Client: How does an antibody hold a surface where exposed glutamates surround a strip of hydrophobic side chains? My target is a bacterial DPH-type MB domain-containing protein.

Target sequence: MNIVYDSDLSDELKPSVEEVIKESITEPCSCGCDEIYVSIQDGNKIDVKCYDCGTSYFELEVEIEEEEIAT

Starting antibody Fv: VH: EVQLQESGPGLVQPSQSLSITCTVSGFSLTKNNVHWVRQSPGKGLEWLGVIFSVGLRSYNAAFISRLSISKDNSKSQVFFKMNSLQTNDTAIYFCVRSEKFEKELDYWGQGTLVTVSA VL: DVLMTQTPLSLPVSLGDQASISCRSSQTLRDSNGTYLLEWYLQKPGQSPKLLIYKASNRFSGVPDRFSGSGSGTDFTLKISRVEAADLGVYYCFQSAKFPFTFGGGTKLEIK

Consultant: It has to cover the hydrophobic strip while giving nearby charges either partners or access to water. The site spans a helix from Ser16 to Ser24, the following loop, and a strand around Phe58 to Glu61. Antibody residues carry HC or LC, for heavy or light chain, and are numbered sequentially along each; unprefixed residues are the target's. All structures and binding outcomes here come from prediction, not laboratory measurement.

Client: The first step is HC Lys103Arg, in CDR-H3. Would that variant lose its grip?

Consultant: No, its predicted grip stays about the same. Lysine only grazes Glu23 and Ser24, whereas arginine hydrogen-bonds to both backbones and rests against Ser24. The added contacts bring no clear benefit, so the starting design remains the current lead.

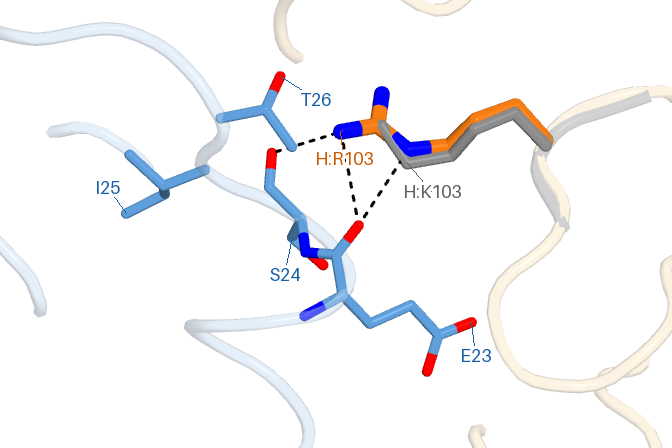
HC Lys103Arg near Glu23 and Ser24, with the old side chain gray, the new one orange and target residues blue. Throughout, dashed lines are the polar contacts of just the one model drawn; the discussion ignores those that don't recur across predictions.

Client: How does HC Asn33His with HC Lys103Arg and LC Phe101Leu stack up against the current lead?

Consultant: It is predicted to come out ahead, and all three mutations carry forward. In CDR-H1, histidine keeps asparagine's hydrogen bond to Glu23 and also packs against that residue, while HC Phe52 stops doing so. The arginine repeats its earlier contacts, and LC position 101 has no steady contact either way. Histidine is a plausible contributor, but it is not tested alone.

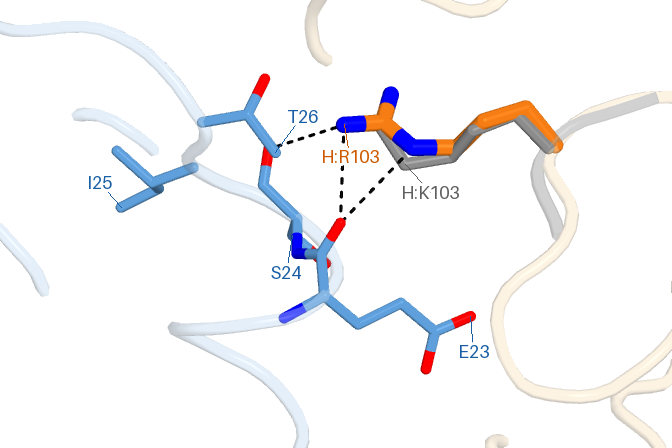
HC Lys103Arg beside the target stretch from Glu23 to Thr26.

Client: Tell me what HC His33Asp, HC Ser53Thr and HC Phe101Met together do to affinity.

Consultant: They lower it in the model. Aspartate replaces a hydrogen-bond partner of Glu23 with a like charge. In CDR-H3, methionine loses phenylalanine's packing and backbone hydrogen bond with the same glutamate. Position 53 hardly reaches Glu19 with either side chain. Poorer treatment of Glu23 probably outweighs the packing gained by HC Phe52 and HC Leu56.

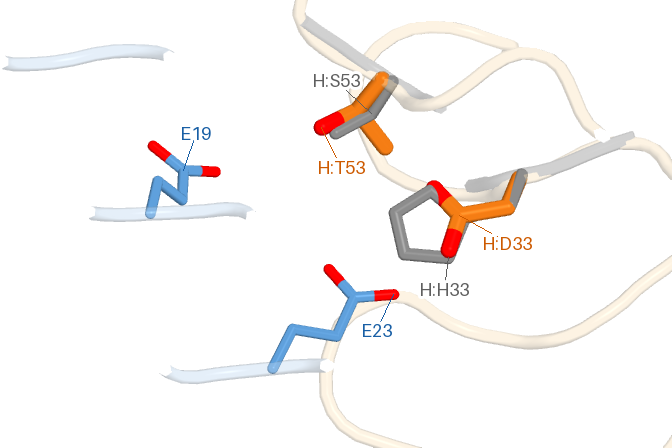
HC His33Asp and HC Ser53Thr with Glu19 and Glu23.

Client: Is binding diminished with HC Arg103Ala?

Consultant: No, predicted binding is essentially undiminished. Alanine gives up the backbone hydrogen bonds to Glu23 and Ser24 and the packing on Ser24. As in the first step, those contacts seem to add little in this setting. The current lead keeps its arginine.

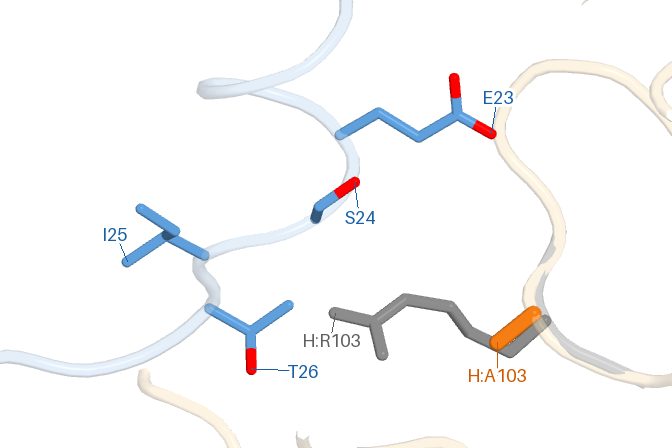
HC Arg103Ala alongside Glu23, Ser24, Ile25 and Thr26.

Client: Does a variant with HC Val54Ile, LC Ser32Asp and LC Phe99Tyr lose affinity?

Consultant: Yes, the model expects a loss. Isoleucine still sits against Ser16, and tyrosine against Phe58. In CDR-L1, aspartate keeps the backbone-to-backbone bond with Thr26 but trades serine's additional hydrogen bond for packing. It also brings negative charge toward an acidic target. That could hurt, though the contacts single out no cause.

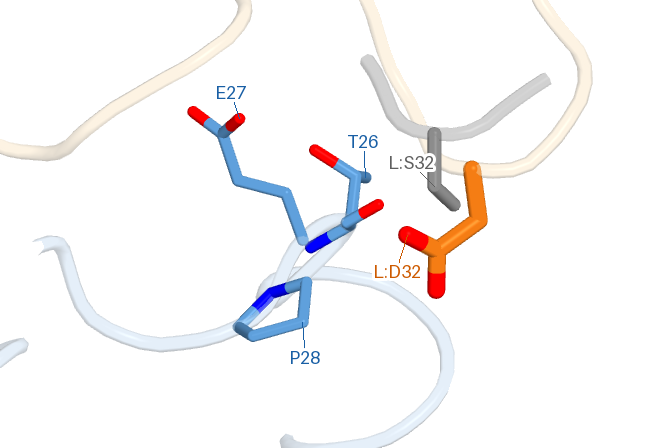
LC Ser32Asp next to Thr26, Glu27 and Pro28.

Client: If HC Phe52Leu, HC Val54Thr and LC Lys98Gln were made, would the grip loosen?

Consultant: Yes, the predicted grip loosens drastically, and the model cannot place the antibody reliably. In the current lead, HC Phe52 covers Val20 and HC Val54 meets Ser16, both from CDR-H2, while LC Lys98 forms a salt bridge with Glu27. The mutations shrink one nonpolar side chain, make another polar and remove the charge. Any of these could matter.

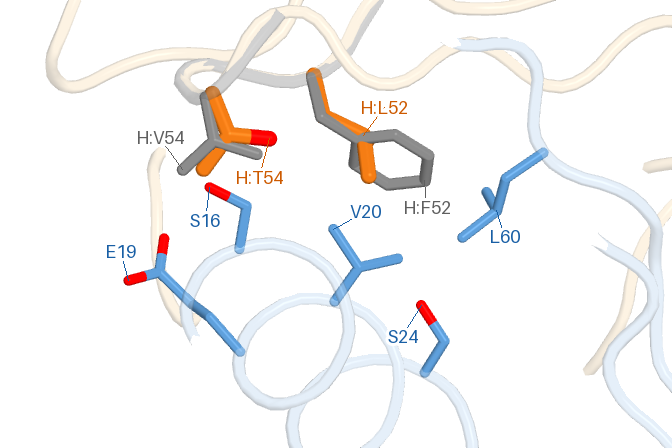
HC Phe52Leu and HC Val54Thr near Ser16, Glu19 and Val20, with the variant laid onto the earlier design's pose.

Client: Where does HC Leu56Asp with LC Ser32Asp stand against the current lead?

Consultant: Far behind in predicted binding, with no trustworthy bound arrangement. HC Leu56 lies between helix and strand, touching Ser16, Val17 and Val62. A carboxylate there would probably shed water without finding a partner. LC Ser32Asp alters a contact with Thr26, but the previous variant carrying it still docked, so I suspect position 56 more.

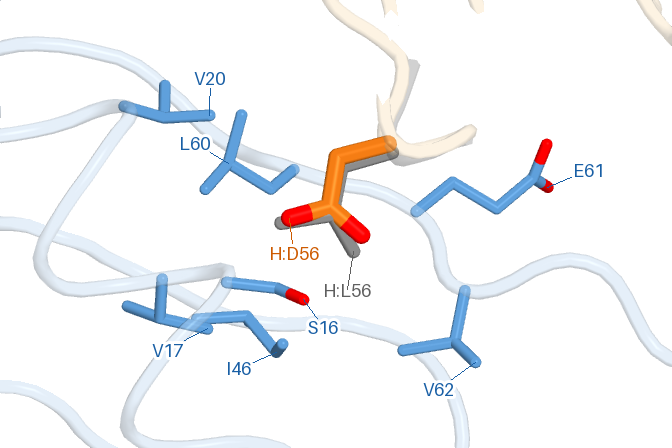
HC Leu56Asp among Ser16, Val17, Val20, Leu60 and Val62, with the variant overlaid on the earlier design's pose.

Client: What do HC Ser53Lys and LC Phe99Tyr do to affinity?

Consultant: They lower predicted affinity sharply. Where serine barely reaches Glu19, lysine makes a salt bridge, but HC Lys100 loses its own bridge to that glutamate. The new charge seems to displace a partner instead of adding one. Tyrosine still packs on Phe58, although its hydroxyl may be unwelcome there. Both variants carrying it fall back, but neither isolates it.

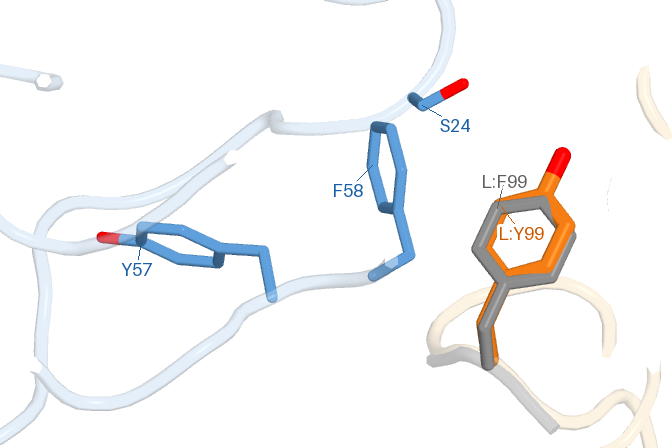
LC Phe99Tyr with Ser24, Tyr57 and Phe58.

Client: Is binding diminished by HC Ser58Thr with HC Lys100Arg?

Consultant: No, the model has it enhanced, and this pair joins the current lead. Threonine keeps serine's hydrogen bond to the Glu59 backbone. Arginine keeps the salt bridge to Glu19, though not lysine's packing. The contacts don't explain the gain. Threonine's preference for an extended backbone might help, as might arginine's broader charged group.

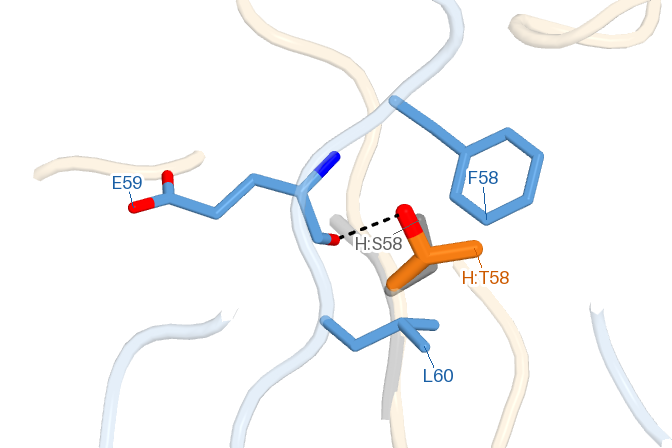
HC Ser58Thr beside Phe58, Glu59 and Leu60.

Client: Do HC Val54Tyr and HC Leu56Val cost affinity?

Consultant: Yes, the predicted loss is large, and no dependable pose emerges. Tyrosine puts a bulky ring where valine meets Ser16, while valine at 56 may be too short to reach Val17 and Val62. Both replacements are largely nonpolar, which suggests that shape matters here as well.

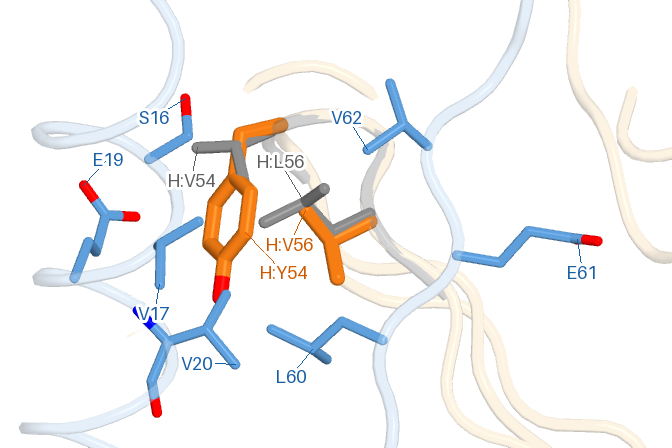
HC Val54Tyr and HC Leu56Val near Ser16, Val17 and Val62, with the variant superposed on the earlier design's pose.

Client: Would HC Ile51Thr, HC Phe101Ala and LC Phe99Ile loosen the grip?

Consultant: Yes, a looser grip is expected. Threonine gains a hydrogen bond to Glu63 where isoleucine has no steady contact, and HC Gly55 bonds to that residue's backbone. However, alanine keeps only the backbone bond to Glu23, losing the ring's packing on Glu19 and Glu23. LC Ile99 touches Phe58 but no longer Ser24, and HC His33 and HC Tyr59 also lose packing. The new bonds apparently cannot repay those losses.

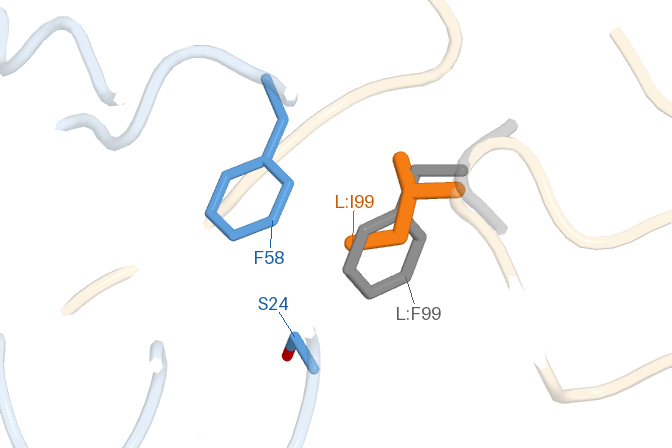
LC Phe99Ile with Ser24 and Phe58.

Client: How does LC Asp31Tyr compare with the current lead?

Consultant: It is ahead in predicted binding and is carried forward. This CDR-L1 aspartate only packs on Thr26. Tyrosine packs on both Glu23 and Thr26, hydrogen-bonds to the Glu23 backbone, and bonds to Thr26 through its own backbone. LC Ser32 loses its bonds to Thr26, while HC Arg103 exchanges its bond to the Glu23 backbone for a salt bridge and engages Ser24 more closely. This single mutation earns the credit, probably by extending the contact surface and removing a negative charge near the glutamates.

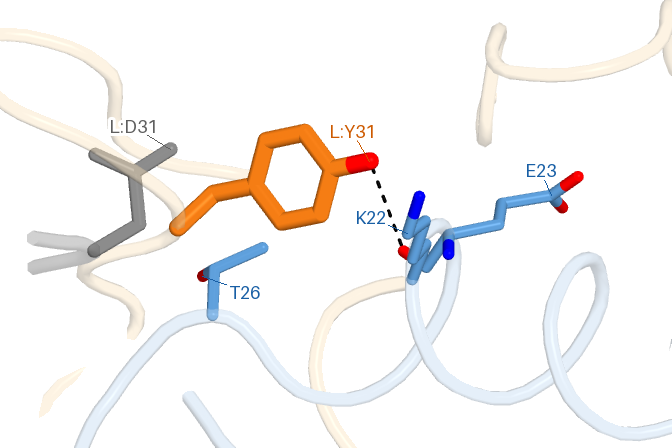
LC Asp31Tyr by Lys22, Glu23 and Thr26.

Client: Tell me what LC Phe99Ser does to affinity.

Consultant: It lowers computed affinity greatly. This CDR-L3 phenylalanine packs against Phe58, whereas serine merely brushes Tyr57. HC Arg103 also loses its salt bridge to Glu23, and LC Tyr31 its packing there. With no other mutation involved, the ring looks like an anchor that also supports neighboring contacts.

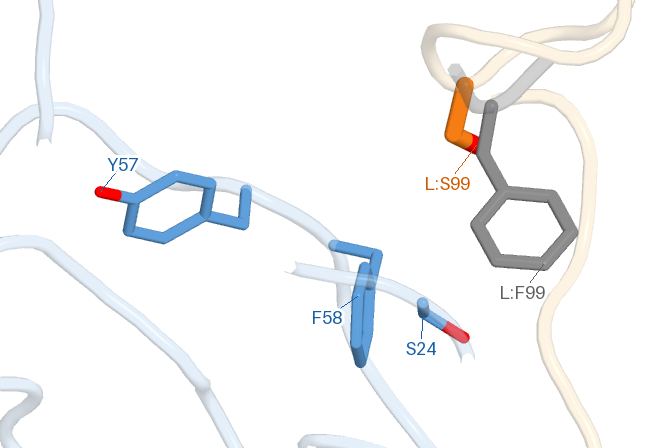
LC Phe99Ser near Ser24, Tyr57 and Phe58.

Client: Is binding diminished with HC Phe101Tyr, HC Glu102Arg and LC Ser32Leu?

Consultant: Yes, by prediction it is. Phenylalanine lies across Glu19, Lys22 and Glu23, but tyrosine retains only the Glu23 contacts. HC Glu102 hardly touches Glu23, and arginine finds no steady partner despite the acidic surroundings. Leucine packs on Thr26, which serine only grazes, yet LC Tyr31 loses its backbone bond there and its packing on Glu23. Disturbing the two aromatic positions may explain the decline.

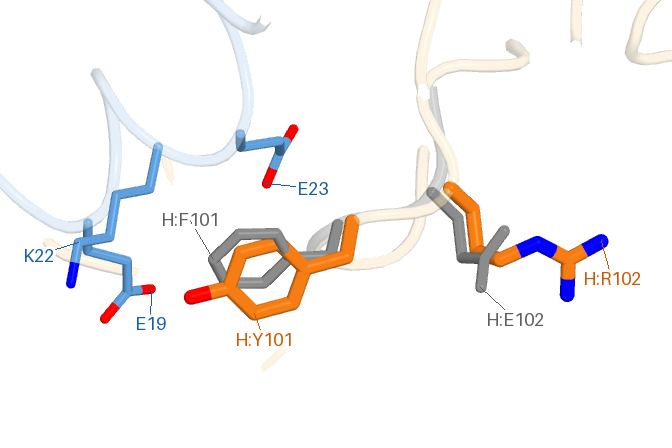
HC Phe101Tyr and HC Glu102Arg with Glu19, Lys22 and Glu23.

Client: Does combining HC Tyr59Trp, LC Ala97Val and LC Phe99Glu lose affinity?

Consultant: Yes, predicted affinity drops. Tryptophan still packs on Glu61 but loses tyrosine's hydrogen bond to it. Valine, like alanine, scarcely meets Ser24. Glutamate stays against Phe58, placing a charge on a nonpolar ring. Packing grows around CDR-H2 and shrinks at HC Arg103 and LC Tyr31. The lost bond and the misplaced charge are both plausible causes.

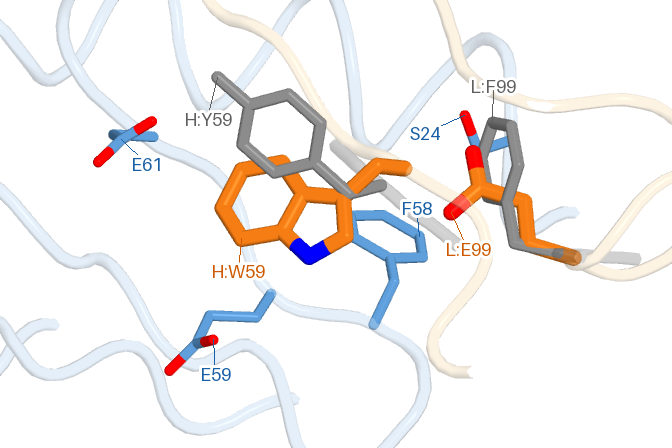
LC Phe99Glu and HC Tyr59Trp with Ser24, Phe58, Glu59 and Glu61.

Client: Which design is best overall?

Consultant: The one combining HC Asn33His, HC Ser58Thr, HC Lys100Arg, HC Lys103Arg, LC Asp31Tyr and LC Phe101Leu. It is predicted to bind far better than the start, with a confidently modelled interface.

Final sequence: VH: EVQLQESGPGLVQPSQSLSITCTVSGFSLTKNHVHWVRQSPGKGLEWLGVIFSVGLRTYNAAFISRLSISKDNSKSQVFFKMNSLQTNDTAIYFCVRSERFERELDYWGQGTLVTVSA VL: DVLMTQTPLSLPVSLGDQASISCRSSQTLRYSNGTYLLEWYLQKPGQSPKLLIYKASNRFSGVPDRFSGSGSGTDFTLKISRVEAADLGVYYCFQSAKFPLTFGGGTKLEIK

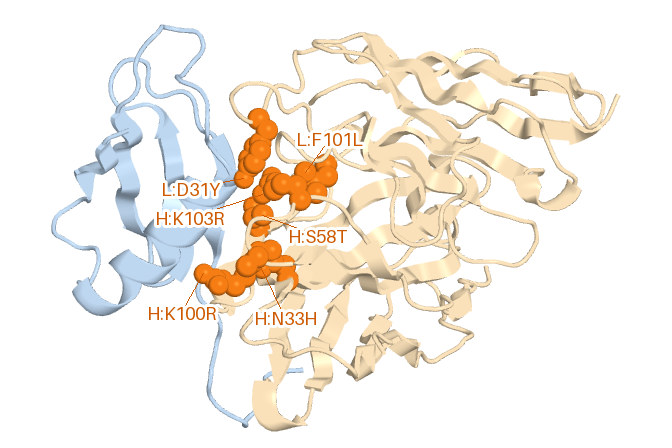
The final complex, with the target pale blue, the binder pale orange and side chains that differ from the start as orange spheres.

Client: So what does this target want from a binder?

Consultant: The predictions favor well-fitted nonpolar contacts bordered by partners for the glutamates. The clearest single-mutation evidence supports phenylalanine at LC 99 against Phe58, and tyrosine at LC 31 across Glu23 and Thr26. Combined mutations suggest keeping HC Phe52, HC Val54 and HC Leu56 over the hydrophobic strip, and HC Phe101 along the helix.

Around them, the favored design pairs HC His33 with Glu23, HC Arg100 with Glu19, and LC Arg30 with Glu27. HC Arg57 and HC Tyr59 hold Glu61, and HC Thr58 bonds to the strand's backbone. HC Arg103 also reaches Glu23, though that position tolerates alanine in an earlier design.

The predictions argue against shrinking the aromatic anchors, reshaping the nonpolar side chains of CDR-H2, or placing acids beside Glu23 or on hydrophobic patches. Extra positive charge shows no advantage where it lacks a partner or competes for one already taken.